Client: My target is a PTS EIIA type-4 domain-containing protein from Coriobacteriales, possibly just one domain of it.

Target sequence: MNILLVSHGKLCEGVLDAYKMLFADAPNVSALSLTNDGVEDFRVRLDERLAALDGQGPILVMADLLGGTPYNEVYARLLEDPSRLRLVCGLNLPMLIEAGVMASATDDIDAVVQTAVSAGASGVCGAELPQEDGPEEEEDLF

Starting minibinder: SAEKERKKAIILAKMKDVADKRLDVLARQKQVPPGSPEGRALQAELEALQEEMHRLTRLFVRVASQ

How does it sit?

Consultant: Two binder helices lie against a largely helical surface. From the first, Met15, Arg22, Leu23 and Leu26 cover target Val101, Met102, Thr106, Ala111 and Thr115, while Lys7, Ile10 and Ile11 meet target Phe142. From the second, His54 and Thr57 hydrogen-bond to target Glu98, and Phe60 rests on target Leu22 and Phe23. All structures and outcomes here are computed, not measured, so real binding may differ.

Client: So if I introduce R62D, does binding go down?

Consultant: No, it is predicted to hold steady. Binder Arg62 forms a salt bridge with target Glu137, and aspartate has no stable contact, so that bridge appears dispensable. The starting design remains the incumbent.

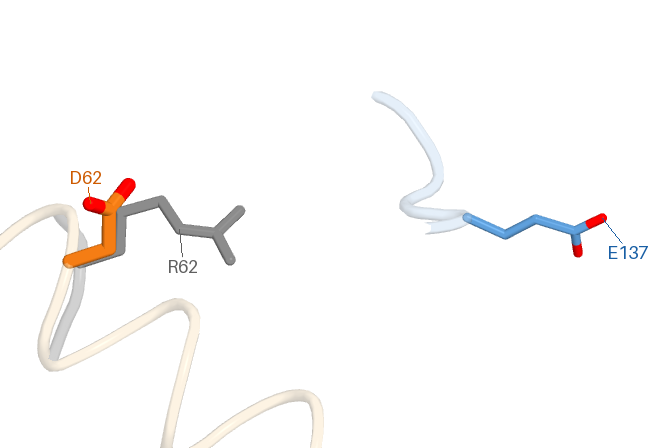
R62D beside target Glu137, with the old side chain gray, the new one orange and target residues blue. Throughout, dashed lines are the polar contacts of just the one model drawn; the text goes by what most predictions agree on, which may be fewer bonds.

Client: Does M53F strengthen binding?

Consultant: Yes, in the prediction, and it joins the incumbent. Methionine in the second helix lies against target Glu98; phenylalanine also reaches Val101, probably covering more nonpolar surface. Binder Arg22 shifts its hydrogen bond from target Thr115 to Gln114, which binder Gln50 now bonds to as well.

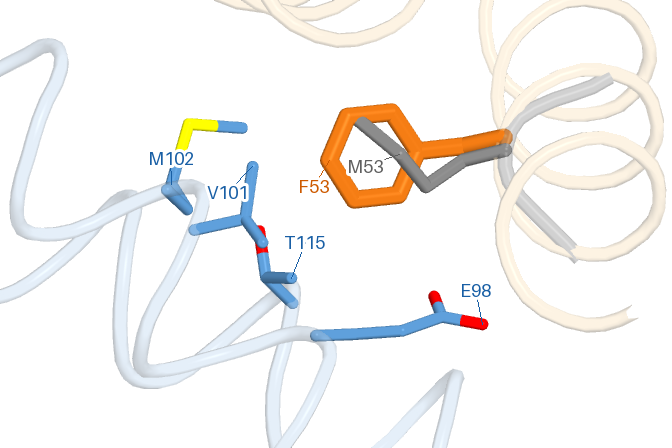
M53F with target Glu98, Val101, Met102 and Thr115.

Client: Compare D20E with the incumbent: which binds more tightly?

Consultant: Neither; the models look equivalent, so Asp20 stays. Neither acid makes lasting target contact from this first-helix position.

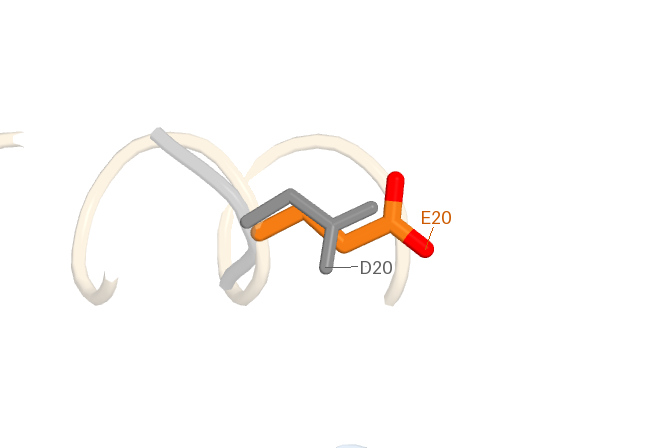
D20E, with no target residue near enough to draw.

Client: If I introduce M15F/L46F/F60M, does binding go down?

Consultant: Yes, predicted binding drops, and the set is discarded. Binder Phe15 adds target Phe23 to its Val101 contact, Phe46 reaches target Ser118, and Met60 spans target Leu22 and Phe23. But binder His54 loses its hydrogen bond to target Glu98, and the bonds to target Gln114 go too. Extra packing may come at the cost of polar pairing, though no single mutation can be blamed.

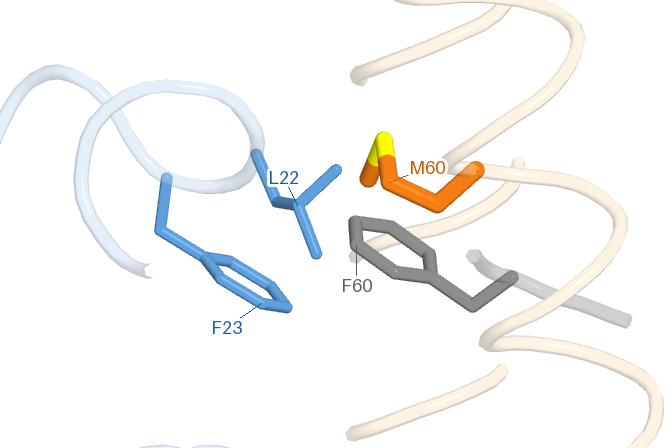
F60M with target Leu22 and Phe23.

Client: Does K16G/R22D/F60A strengthen binding?

Consultant: No, modelled binding stays about the same, as does the incumbent. Binder position 16 only grazes the target either way. Asp22 keeps target Met102 but gives up Thr115 and Gln114, and Ala60 trades target Phe23 for Leu22. New contacts from binder Lys8 and Leu23 may compensate.

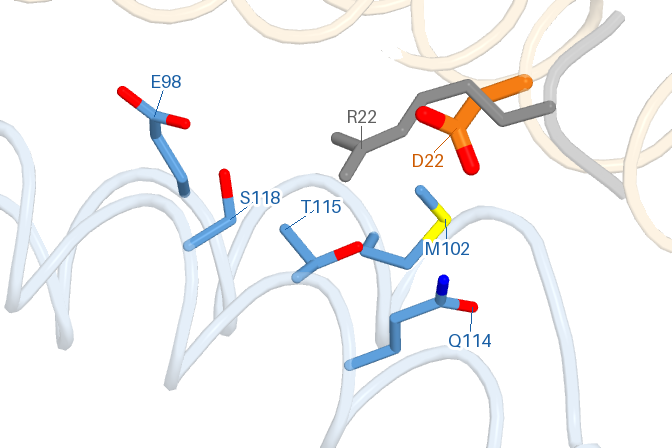
R22D with target Glu98, Met102, Gln114, Thr115 and Ser118.

Client: Which binds more tightly, K7E/L12M/Q50R or the incumbent?

Consultant: The incumbent, by a large predicted margin. Binder Met12 adds target Val101, but Glu7, Ile10 and Ile11 all let go of target Phe142. Arg50 lacks glutamine's bond to target Gln114, and binder His54 slips from target Ser122. Glu7 might be repelled by the target's acidic tail, but the causes aren't separable.

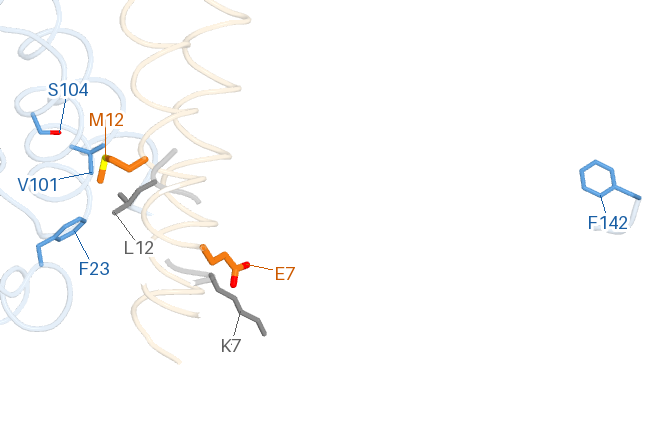
L12M and K7E with target Phe23, Val101, Ser104 and Phe142.

Client: So if I introduce H54L, does binding go down?

Consultant: Yes, it is expected to drop, so His54 stays. This binder histidine hydrogen-bonds to target Glu98 and Ser118 and fits against Ala119 and Ser122. Leucine cannot make those bonds and only brushes Glu98, and binder Thr57 loses its Glu98 bond too. The site seems to need a polar partner.

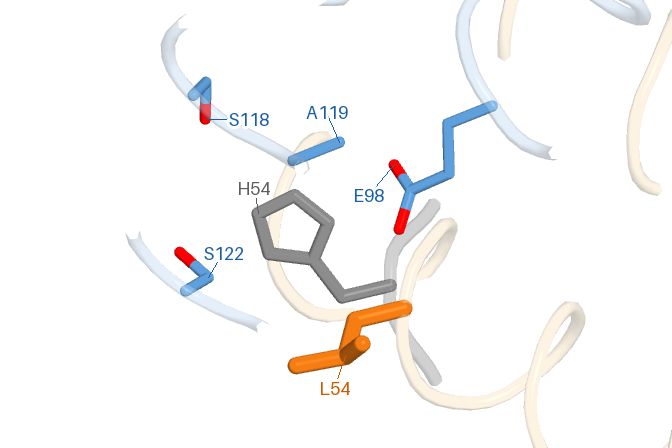
H54L with target Glu98, Ser118, Ala119 and Ser122.

Client: Does P37E strengthen binding?

Consultant: No, the prediction is about the same, and Pro37 stays. Neither residue engages the target from this spot early in the second helix.

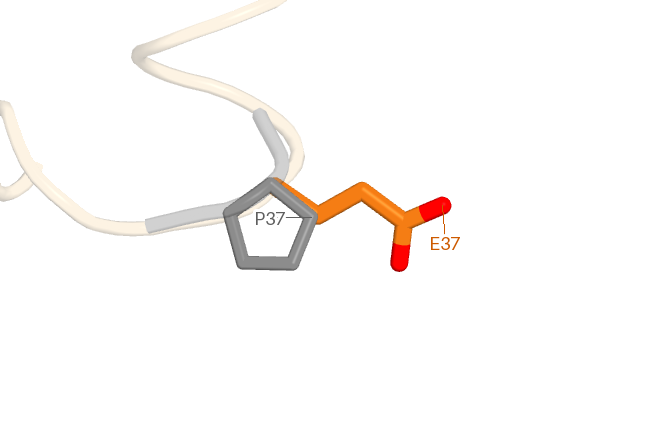
P37E, with no target residue within drawing range.

Client: Compare L59I with the incumbent: which binds more tightly?

Consultant: Neither, as modelled, so Leu59 remains. Leucine touches target Phe142, while isoleucine touches Glu138 and Leu141, apparently an even exchange along the target's tail.

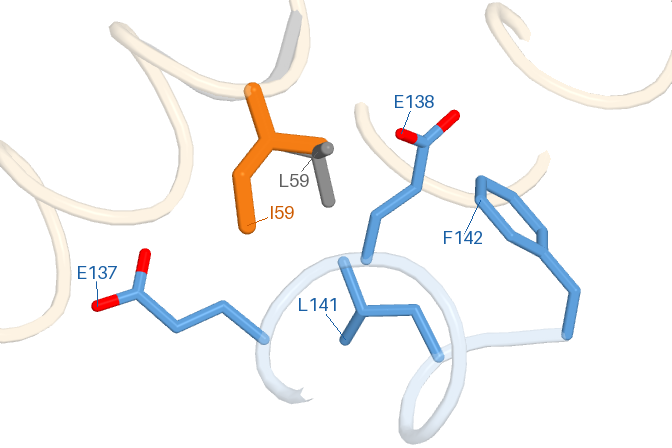
L59I with target Glu137, Glu138, Leu141 and Phe142.

Client: If I introduce K16L/R22I/L26I, does binding go down?

Consultant: No, predicted binding rises greatly, and this becomes the incumbent. Binder Lys16 only skims target Ser104, whereas leucine settles on Val101. Ile22 keeps target Met102 while giving up arginine's Thr115 and Gln114 contacts, and Ile26 stays on target Ala111. Binder Leu12 and Leu23 gain target Val101 and Ala105 respectively, and binder Lys30 pairs with target Asp108. Replacing two charges with nonpolar side chains plausibly suits this greasy patch, but the credit belongs to the set.

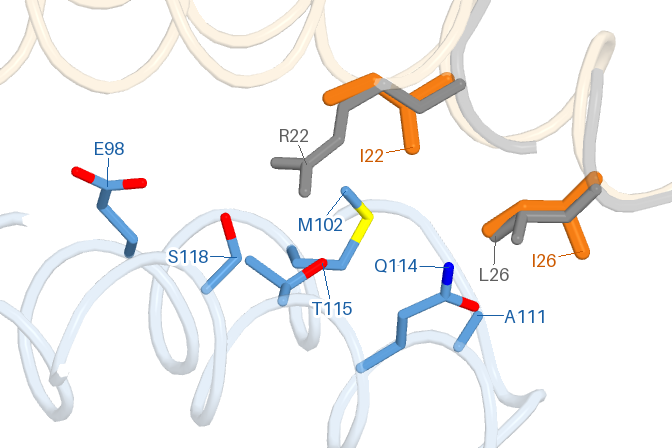
R22I and L26I with target Glu98, Met102, Ala111, Gln114, Thr115 and Ser118.

Client: Does H54N strengthen binding?

Consultant: No, it is predicted to weaken, and histidine stays. Asparagine keeps the bond to target Glu98 but loses Ser118, Ala119 and Ser122. Polarity alone looks insufficient; the ring's reach and shape probably matter too.

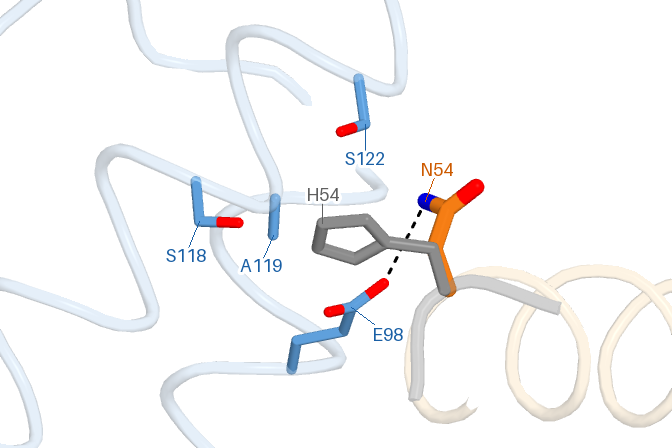
H54N with target Glu98, Ser118, Ala119 and Ser122.

Client: Which binds more tightly, D20E/P37E/G39A or the incumbent?

Consultant: They look equivalent in the prediction, so nothing is adopted. Binder position 20 grazes target Ala105 with either acid, and positions 37 and 39 stay out of the interface.

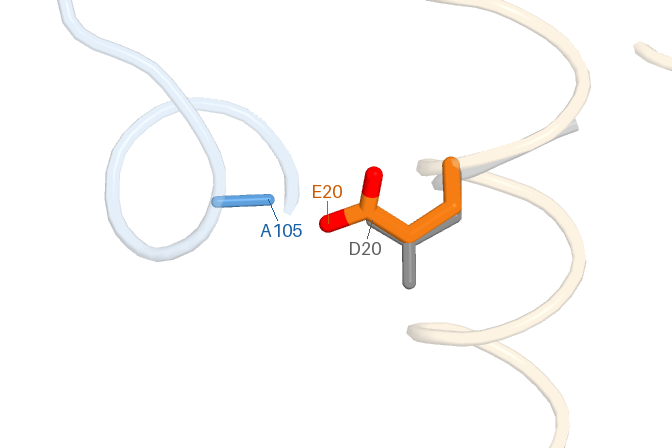
D20E beside target Ala105.

Client: So if I introduce K7I/L23F/F53L, does binding go down?

Consultant: Yes, computed binding falls, and the incumbent stands. Binder Ile7 leaves target Phe142. Phe23 in the binder keeps target Thr106 and reaches Asp108 but abandons Met102 and Ala105. Leu53 keeps target Glu98 without the ring's Val101 and Thr115 contacts. Thinner coverage of the central patch is a plausible cause.

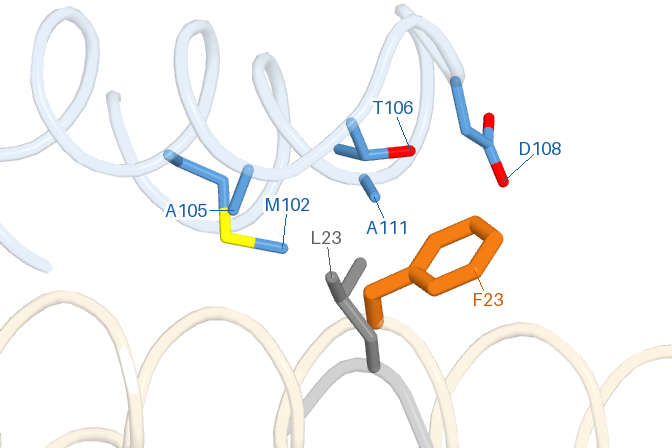
L23F with target Met102, Ala105, Thr106, Asp108 and Ala111.

Client: Does K8L/H54T/L59V strengthen binding?

Consultant: No, the model has it weaker, so it is set aside. Binder Leu8 loses lysine's faint touch on target Leu22, and position 59 moves from target Glu138 to Leu141. Thr54 retains only the bond to target Glu98, while binder Thr57 loses its own. That resembles the earlier histidine replacements, though the companions may contribute.

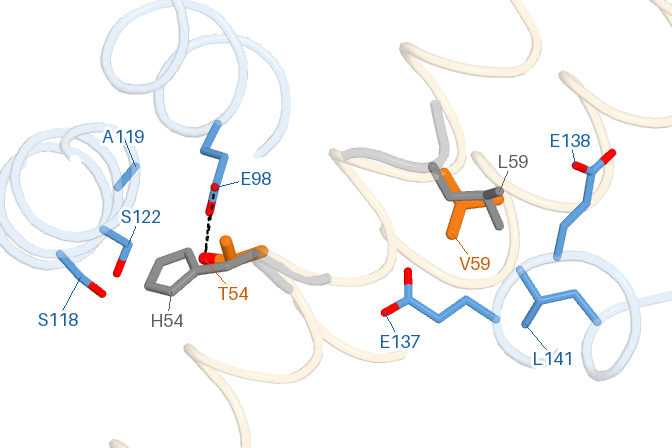
H54T and L59V with target Glu98, Ser118, Ala119, Ser122, Glu137, Glu138 and Leu141.

Client: Compare R55E/L59H/R62K with the incumbent: which binds more tightly?

Consultant: Neither is predicted to lead, and the incumbent stays. The binder loses the salt bridges from Arg55 and Arg62 to target Glu137 and Glu138, Leu59's packing, and the first helix's hold on target Phe142. The tail therefore seems to contribute little, so losing Phe142 alone is a poor explanation for earlier drops.

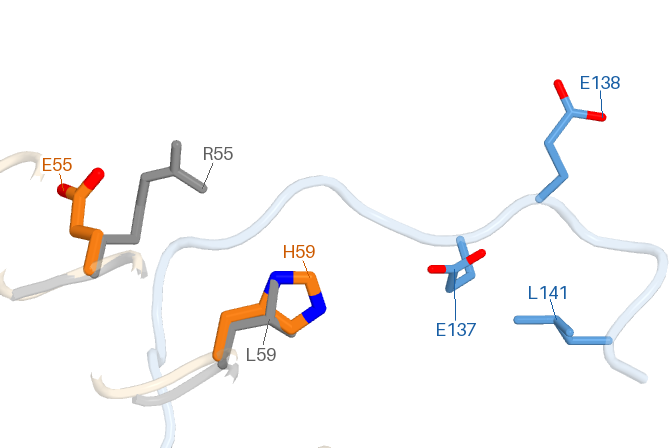
L59H and R55E with target Glu137, Glu138 and Leu141.

Client: If I introduce K14E/I26M/Q50G, does binding go down?

Consultant: No, it is expected to hold steady, leaving the incumbent in place. Binder Glu14 releases target Leu141, Gly50 loses only glancing contacts, and target Phe142 comes free again. Met26 still covers target Ala111 and adds Gln114, suggesting another nonpolar side chain can serve there.

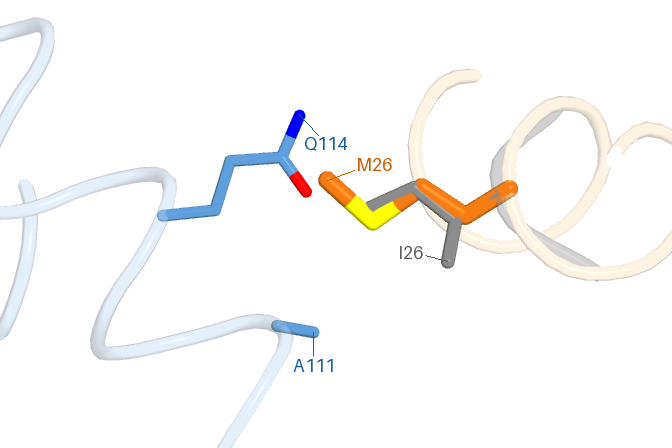
I26M with target Ala111 and Gln114.

Client: Does A19G/I26T/A64S strengthen binding?

Consultant: No, predicted binding weakens, and the set is dropped. Binder Gly19 lacks the methyl that rests on target Met102 and may loosen the helix. Thr26 swaps packing on target Ala111 for a hydrogen bond to Gln114, and binder Leu23 loses target Ala105. Position 64 skims target Leu22 either way. The new bond apparently cannot repay the lost nonpolar contact.

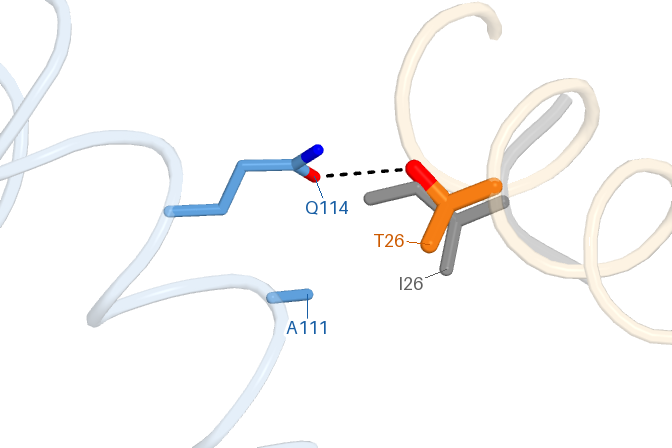
I26T with target Ala111 and Gln114.

Client: Which binds more tightly, T57V/R58Y/L59I or the incumbent?

Consultant: The incumbent is predicted to bind far more tightly. Binder Val57 still sits against target Ile97 and Glu98 but lacks the hydroxyl that bonds to Glu98. Tyr58 loses arginine's light touch on target Ser122, and Ile59 adds target Leu141. L59I alone is neutral in an earlier round, so suspicion falls on the missing hydroxyl, although R58Y cannot be excluded.

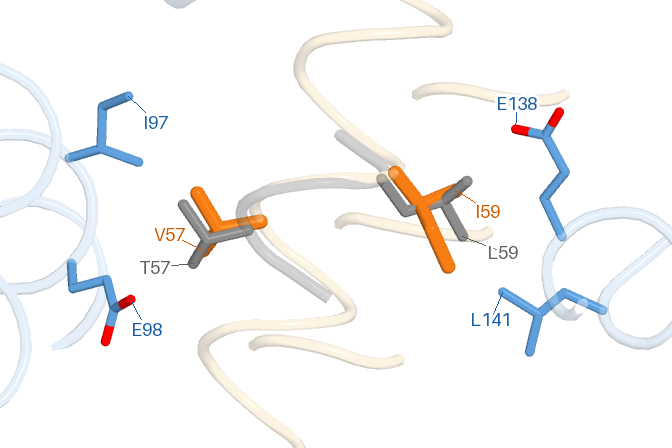
T57V and L59I with target Ile97, Glu98, Glu138 and Leu141.

Client: Which design comes out best overall?

Consultant: The one carrying K16L/R22I/L26I/M53F, predicted to bind far better than the start, with a confidently modelled interface.

Final sequence: SAEKERKKAIILAKMLDVADKILDVIARQKQVPPGSPEGRALQAELEALQEEFHRLTRLFVRVASQ

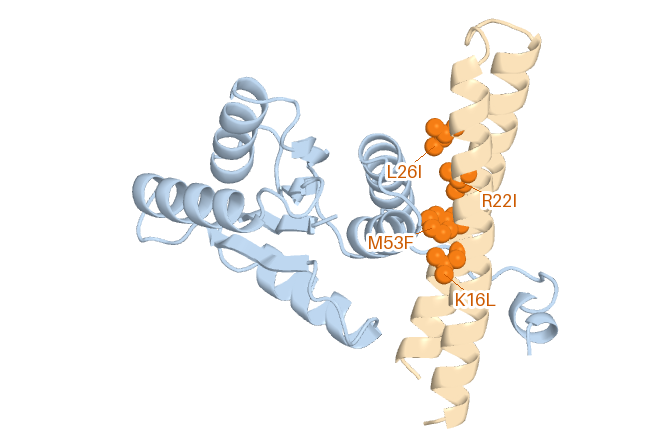
The final complex, with the target pale blue, the binder pale orange and the changed side chains as orange spheres.

Client: What does this target want from a binder?

Consultant: The predictions favor nonpolar coverage of target Val101, Met102, Ala105 and Ala111. The binder supplies it with Leu12, Met15, Leu16, Ala19, Ile22, Leu23, Ile26 and the ring of Phe53, although most of these are judged only in combination. Beside that patch, they favor His54 bridging target Glu98 and Ser118, and probably Thr57's hydroxyl on Glu98.

They argue against leucine or asparagine at binder position 54 and, less certainly, against removing the hydroxyl at 57, enlarging 23, or combining glycine at 19 with a polar residue at 26. Contacts with the target's acidic tail look optional, and the changes at binder positions 20, 37 and 39 offer no predicted gain.